A glutamate on one of the target's helices, reached by both the first and third heavy-chain loops of the starting antibody, was the most distinctive residue of this site. The target was a putative small bacterial protein, possibly a single domain of it, and the binder was an antibody Fv. The structures and binding outcomes described here all came from computational prediction, and none was measured.

Target sequence: MGLTLNIPDSVIQGLRLPEGEIAQRLRTELAIALYSQGVLSLGKAAELAEKSRIMFGELVGERGIPRQYSEEDLAQDLSYARDE

Starting antibody: VH: QVQLQQSDAELVKPGASVKISCKASGYIFTFYLMHWAKQKPEQGLEWIGYINPRNDNTKYNEKFKGKATLTADKSSSTAYMQLNSLTSEDSAVYFCKRIFEGHWGQGTTLTVSS VL: DIQMTQSPASLSVSVGETVTITCRASENIKGYLAWYQQKQGKSPQLLVYADGSLGDGVPSRFSGSGSGTQYSLKINSLQSEDFGSYYCQHRFNNSGTFGGGTRLEIK

Co-folded model of the target and the binder:
């Protein structure tokens, strides 16, 4: 079940972005903001941004936002170190 | 579409300095770090460092501290790398790159020759 | 300070073979590693991330995998255009150390 957000036309025009890029840019910036505030995990923020976990992690790193190290990330690392 | 356009090849004498430019287009320049790499003929790639164009923060590979100086000009969306006290060991192709989504400049060949 | 050890340094193989190239990091890089292909005289091109995500226009015969300190690039059914040099690069801490590279040559 998804959520639709209506952005007023005057706000969209103020963004000064190519029309085909507006939705993805807004989605990505929202994902970054929610991740940086600790509201979304890395995985959920990546899902919102429609990027892989690694791609989104690189993106936030390039923005200077510390990556959150979750217990899921630790469990995955421990599983790899023991045996895959 | 992201483009990184580097300045032309340089032929310089030992002891000189050179400044290589990297003009970015197709994205918001201040949103991403700009990285630089060196490649000597028949050798691998070496990471030199990055600059954050938003705040001018830099990070350097220890090997290049004192050799390379990274700067950026927000108004022209251009990153610069200055190489000082040039020797034959500095002869190489130098690349600027944006790590996110793997964008590279075309490379700038530097030849240091007496 | 993260060191990347890439192996092998070179391979001589025939079209149609399957190739595996590995990189080992000196510390856990949490999957933040990508692979590049470089043709002679050209800029490197992004191939694949460690999670298997492909770069733009990259054929699915390339696959990336690994976690922690150990990562692999696999090339299935090698094509003539796949000969060249391959590099890994970590991107864990905003630095970008490269592996030593692998030259892939026609047997």

Residues are numbered sequentially along each chain, without an antibody scheme. The glutamate was target E62, which hydrogen-bonded to heavy-chain H35 and lay against heavy-chain L33, I99 and F100. The light chain covered target I54 and M55, formed a salt bridge from its R91 to target E58, and reached the loop carrying target R67 and Y69. Each trial modified the parent sequence, meaning the best design up to that point.

Trial 1 combined heavy-chain I28→L with light-chain Y32→R/Y49→R, and ranked far worse. No reliable pose emerged. Light-chain Y32 had rested on target I54, G57 and R67, and Y49 on target I54, M55 and E58, whereas heavy-chain I28 only grazed target R25. Putting charges in place of rings over a partly hydrophobic patch was the likeliest problem.

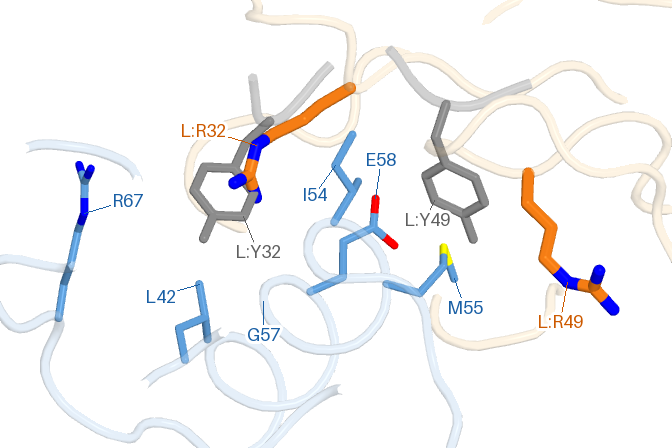
Light-chain Y32→R/Y49→R near target I54, M55, E58 and R67, with old side chains gray, new ones orange and target residues blue. Each close-up shows one of several predicted models, with close polar atoms joined by dashes; the text goes by what most predictions agree on, which may be fewer bonds.

In trial 2, light-chain K30→Y/Y49→S was predicted to be beneficial and gave a new parent sequence. The pose shifted. The lysine had touched target Y69, while the new tyrosine reached target L74 and L78, a hydrophobic surface suited to a ring. The serine kept only target M55, but light-chain A50 now met target E58, and light-chain Y32 hydrogen-bonded to target Y69. The gain could not be assigned to either replacement alone.

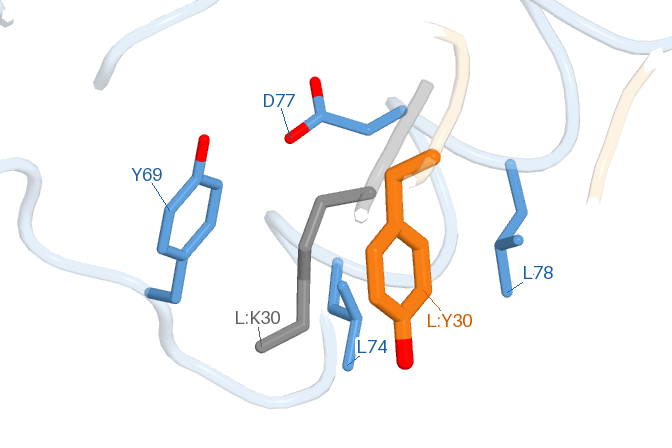
Light-chain K30→Y with target Y69, L74 and L78.

Heavy-chain F31→Y/R54→Q, in trial 3, ranked about level with the parent sequence and was not kept. Tyrosine preserved the packing and backbone hydrogen bond to target R63, as one would expect from so similar a ring. Heavy-chain R54 had only brushed that arginine, so little was lost when glutamine made no lasting contact.

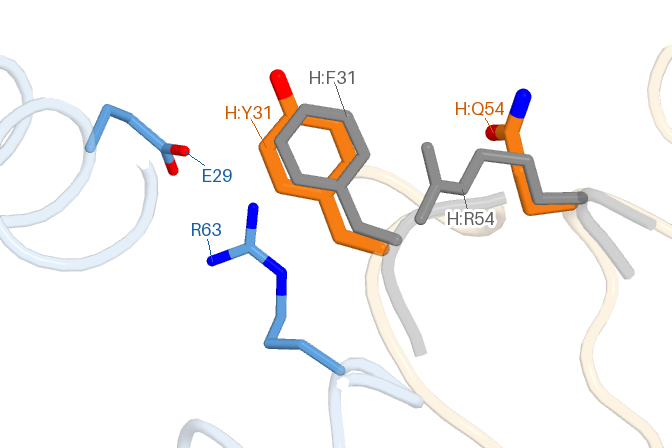
Heavy-chain F31→Y/R54→Q with target E29 and R63.

Trial 4 paired heavy-chain F100→R with light-chain Y32→I/N94→L, and was expected to give a much weaker binder. The complex could not be modelled with confidence. Heavy-chain F100 had covered target E58, L59 and E62, light-chain Y32 had spanned the helix and adjoining loop, and light-chain N94 had bonded to the backbone of target G61. Arginine might seem a match for the glutamates, but any such benefit apparently failed to offset losing both rings and the amide.

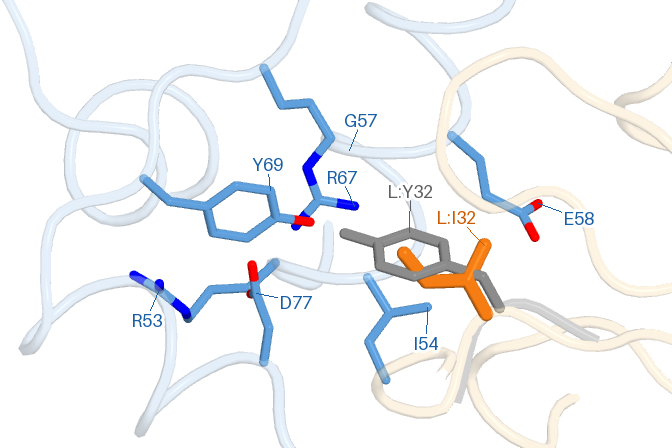
Light-chain Y32→I among target I54, G57, E58, R67 and Y69.

Heavy-chain L33→Y with light-chain R91→Y ranked far lower in trial 5. Again there was no dependable pose. The leucine had sat against target E62 and G64, with its backbone bonded to that of E62, and tyrosine may have been too large there. The light-chain replacement also removed the positive charge that paired with target E58.

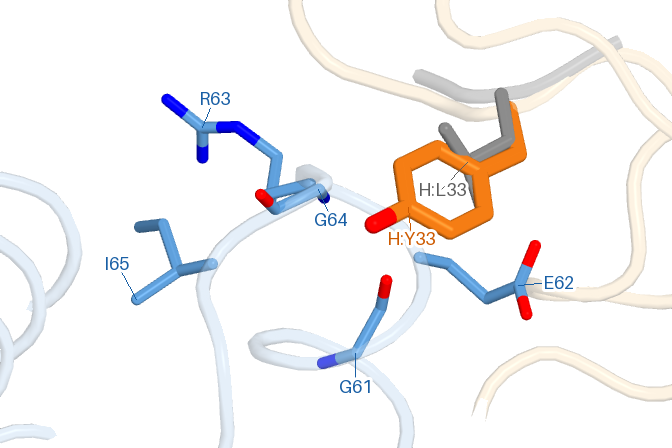
Heavy-chain L33→Y laid onto the parent sequence's pose, beside target E62, R63 and G64.

Trial 6, light-chain Y30→L/D51→N/F92→Y, was predicted to be deleterious. The leucine touched target Y69 and L74 but no longer L78. The asparagine stayed on target M55 without the aspartate's hydrogen bond to target S52, and position 92 lost its backbone bond to target R67. Heavy-chain contacts with target L59, E62 and R63 also loosened, so the cost may have been spread across the interface.

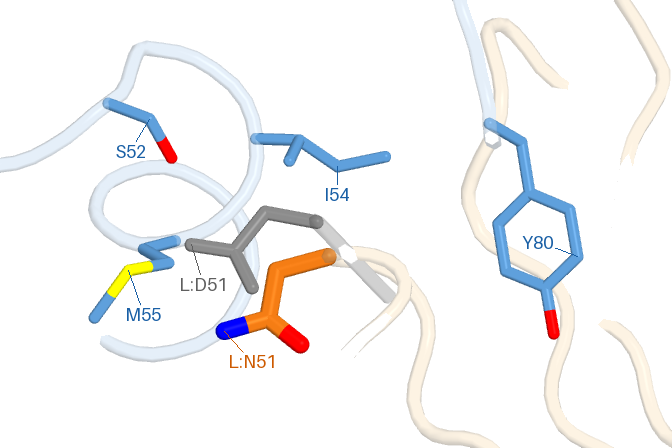
Light-chain D51→N with target S52, I54 and M55.

Trial 7 introduced heavy-chain N52→L/F100→L and light-chain F92→E. The design ranked higher and became the parent sequence. In a shifted pose, the new glutamate formed a salt bridge with target R67 and a hydrogen bond with target Y69, polar contacts that a phenylalanine side chain cannot make. Heavy-chain L100 still covered target L59 and E62, while L52 hardly reached the target. Target E62 lost heavy-chain H35 but gained a salt bridge from heavy-chain R98 and bonds to the backbone at heavy-chain 99 and 100. Any of these changes could have contributed.

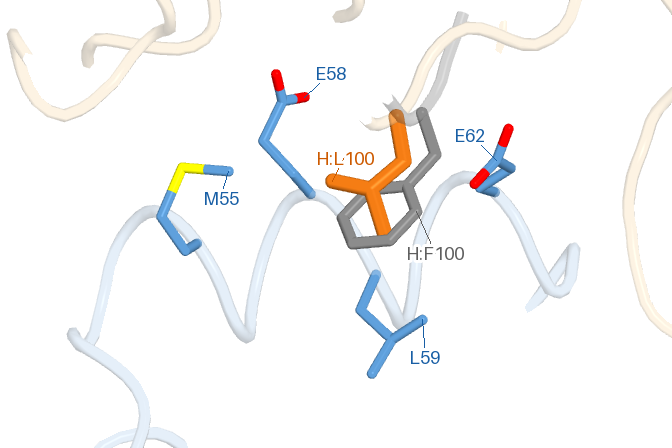
Heavy-chain F100→L with target E58, L59 and E62.

Light-chain Y30→N/S49→T was expected to make a weaker binder in trial 8. The small, polar asparagine gave up the ring's hold on target Y69 and L74, and threonine added only a glancing contact with target M55. The pose moved and light-chain E92 lost its bond to target Y69, suggesting that the ring had helped to steady this end of the interface.

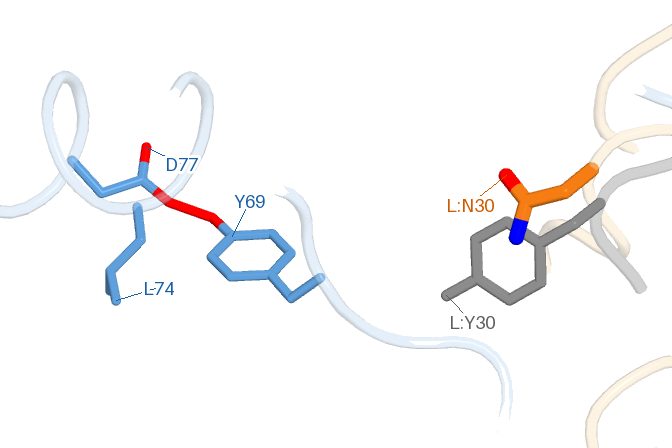
Light-chain Y30→N with target Y69, L74 and D77.

In trial 9, heavy-chain I99→Y/L100→Y with light-chain Y30→G ranked lower. Both new tyrosines lay against target E62, and Y100 also reached target M55 and hydrogen-bonded to target K51. Glycine, however, left nothing to cover target Y69 and L74. As the pose shifted, light-chain Y32 came off target G57 and R67, and heavy-chain R98 lost its salt bridge. These losses seem to have outweighed the extra packing.

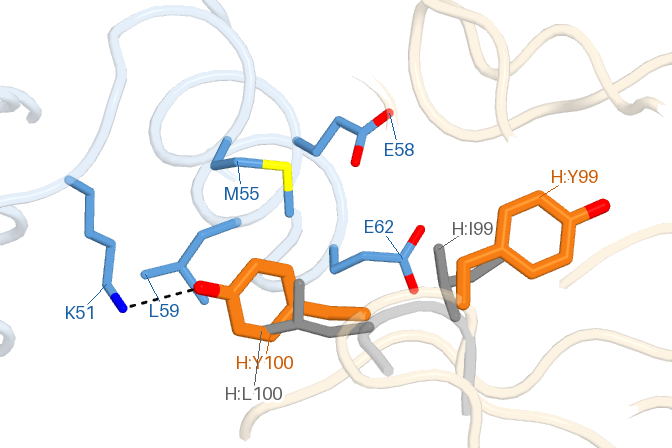
Heavy-chain I99→Y/L100→Y with target K51, M55, L59 and E62.

Heavy-chain Y32→W/L33→V and light-chain N94→I, tested in trial 10, were predicted to be strongly deleterious. No convincing pose was found. Heavy-chain Y32 had lain on target E62 and R63, with L33 beside it on target E62 and G64, while light-chain N94 was by now peripheral. A larger ring next to a shorter, β-branched residue may have disturbed this close fit.

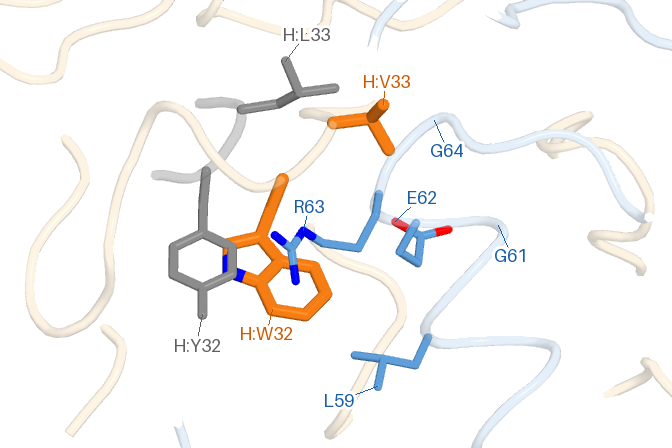
Heavy-chain Y32→W/L33→V with target E62, R63 and G64.

Trial 11, light-chain Y30→E/S49→N/N93→S, ranked worse. The asparagine picked up target M55 and the serine target G61, but the glutamate only skimmed target I54 and R67, forming no salt bridge in return for the lost packing on target Y69 and L74. The pose shifted, and light-chain R91 and E92 lost hydrogen bonds to the target loop.

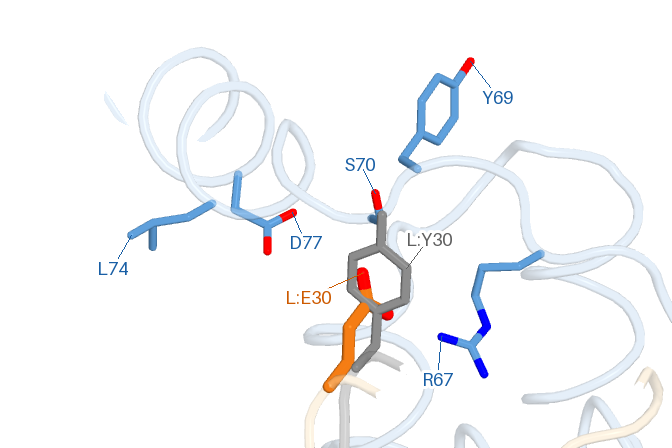
Light-chain Y30→E with target R67, Y69 and L74.

With light-chain A50→V/D51→F, the design in trial 12 was expected to be a far weaker binder. It had no trustworthy pose. The alanine had fitted against target E58 and the aspartate against target I54 and M55. Although that patch is partly hydrophobic, there was probably too little room to enlarge both side chains.

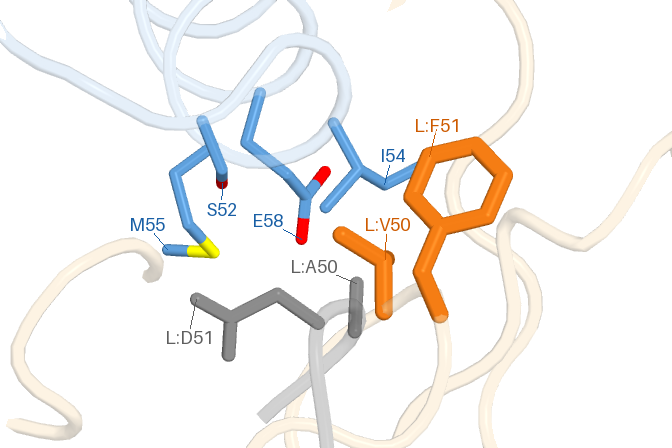
Light-chain A50→V/D51→F laid onto the parent sequence's pose, beside target I54, M55 and E58.

Trial 13 joined heavy-chain I99→N to light-chain S49→Y, ranked better, and was carried forward as the parent sequence. The isoleucine had bonded to target E62 through its backbone, whereas asparagine, whose amide suits a carboxylate, both packed against it and hydrogen-bonded to it. Heavy-chain H35 regained its bond to that glutamate as R98 let go. The restored tyrosine covered target M55 and E58, where serine had made no stable contact, so the earlier gain in trial 2 may have owed more to light-chain Y30 than to the serine.

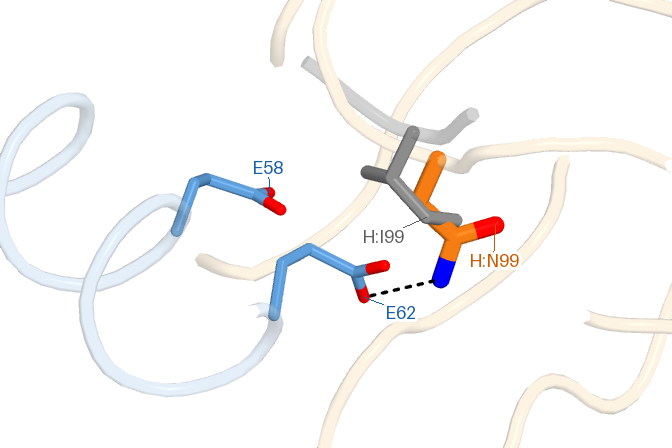
Heavy-chain I99→N with target E58 and E62.

Heavy-chain H35→N with light-chain E92→Q was predicted to be neutral in trial 14, leaving the parent sequence in place. Heavy-chain positions 35 and 99 both lost their bonds to target E62, but heavy-chain R98 and the backbone of L100 took over. Glutamine kept the hydrogen bond to target Y69 without the salt bridge to target R67, suggesting that this charge pair was dispensable here.

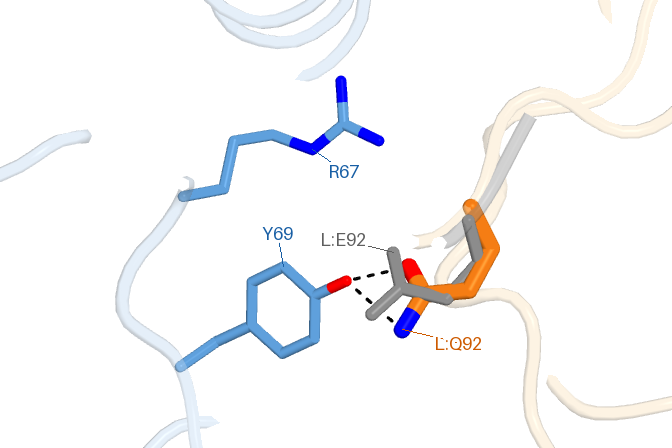
Light-chain E92→Q with target R67 and Y69.

Trial 15, heavy-chain R54→I with light-chain A50→K, ranked lower. Neither original residue had a firm contact, and of the new ones only the lysine grazed the target, at Y80. Elsewhere, heavy-chain L100 came off target E62, light-chain S53 off target M55, and light-chain S67 off target Y80. The long lysine may have crowded its neighbours, although the contacts did not establish a cause.

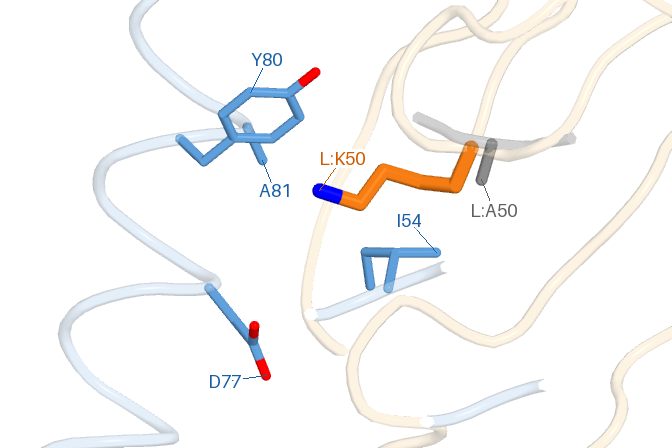
Light-chain A50→K with target I54, D77 and Y80.

Heavy-chain L100→W with light-chain S53→V left the ranking essentially unchanged in trial 16 and was not adopted. Tryptophan retained the leucine's contacts and extended to target M55, which valine touched just as serine had. Heavy-chain Y32 lost target E62 and light-chain Y49 lost target E58, so the larger ring may merely have redistributed the packing.

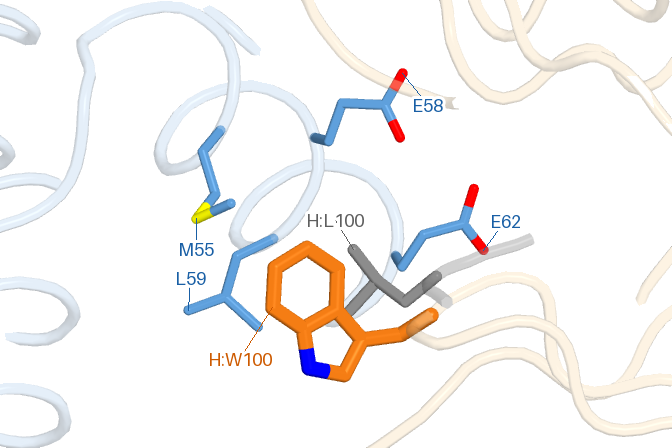
Heavy-chain L100→W with target M55, E58, L59 and E62.

In trial 17, heavy-chain I28→L with light-chain Y30→R/D51→S was predicted to be deleterious. Heavy-chain position 28 stayed at the fringe, near target R25. The arginine abandoned target Y69 and only brushed target I54, D73 and Q76, while the serine lost the aspartate's bond to target S52 and its packing on I54. The pose shifted, probably because light-chain support was removed at both places.

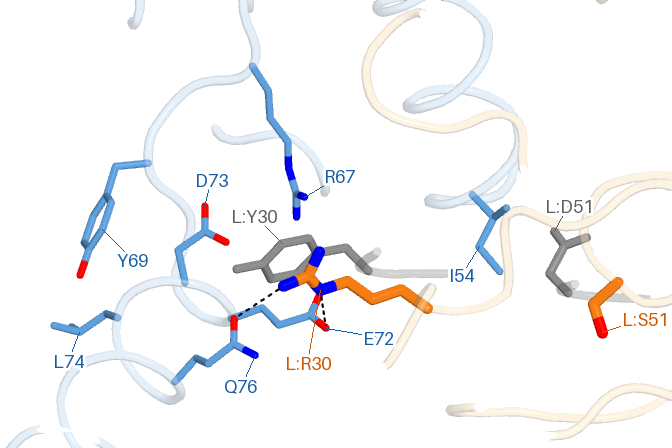
Light-chain Y30→R/D51→S with target I54, Y69, D73 and Q76.

Heavy-chain L100→F with light-chain N94→Q ranked neither better nor worse in trial 18, and the parent sequence was retained. Phenylalanine covered target E58, L59 and E62 just as leucine had, suggesting that either hydrophobic side chain would serve. The longer glutamine hydrogen-bonded to the backbone of target G64 and I65, with no evident net benefit.

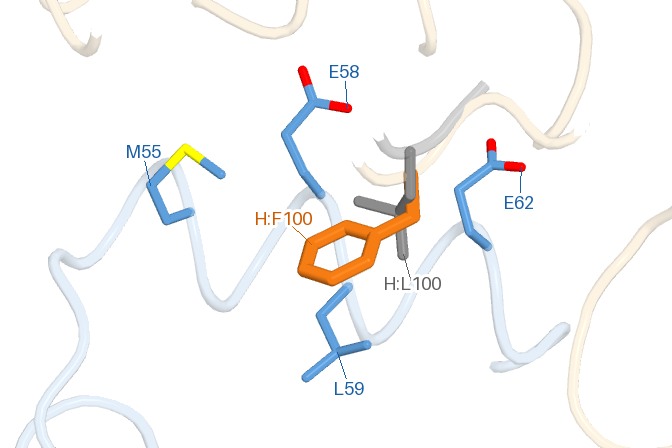
Heavy-chain L100→F with target M55, E58, L59 and E62.

The best design overall came from trial 13. It carried heavy-chain N52→L/I99→N/F100→L and light-chain K30→Y/F92→E, with light-chain Y49 back as it began. It ranked far higher than the starting antibody, although its interface was predicted with only moderate confidence.

Final antibody: VH: QVQLQQSDAELVKPGASVKISCKASGYIFTFYLMHWAKQKPEQGLEWIGYILPRNDNTKYNEKFKGKATLTADKSSSTAYMQLNSLTSEDSAVYFCKRNLEGHWGQGTTLTVSS VL: DIQMTQSPASLSVSVGETVTITCRASENIYGYLAWYQQKQGKSPQLLVYADGSLGDGVPSRFSGSGSGTQYSLKINSLQSEDFGSYYCQHRENNSGTFGGGTRLEIK

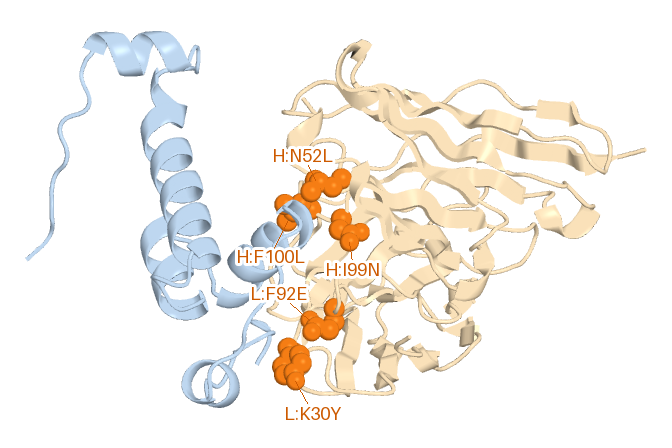
The whole final complex, with the target pale blue, the binder pale orange and the side chains that differ from the start as orange spheres.

For this target, the predictions favored surrounding E62 with hydrogen-bond donors, here heavy-chain N99 and H35, though heavy-chain R98 and the nearby backbone could stand in. They favored a hydrophobic residue at heavy-chain 100 over target L59, with leucine, phenylalanine and tryptophan faring similarly, and phenylalanine or tyrosine at heavy-chain 31 against target R63. On the light chain, they favored Y30 against target Y69, Y32 across target I54 and R67, and Y49 over target M55. The preferred polar partners were light-chain R91 for target E58, D51 for target S52, and glutamate or glutamine at 92 for target Y69.

Designs ranked lower whenever they replaced light-chain Y30, Y32, D51 or R91, enlarged light-chain A50, or altered heavy-chain Y32 or L33. Every trial changed several residues, so these cautions are inferences from combinations. Overall, the predictions favored keeping rings on the target's hydrophobic surfaces and polar groups at its charged residues, and avoiding extra bulk where the binder already lay close to the helix.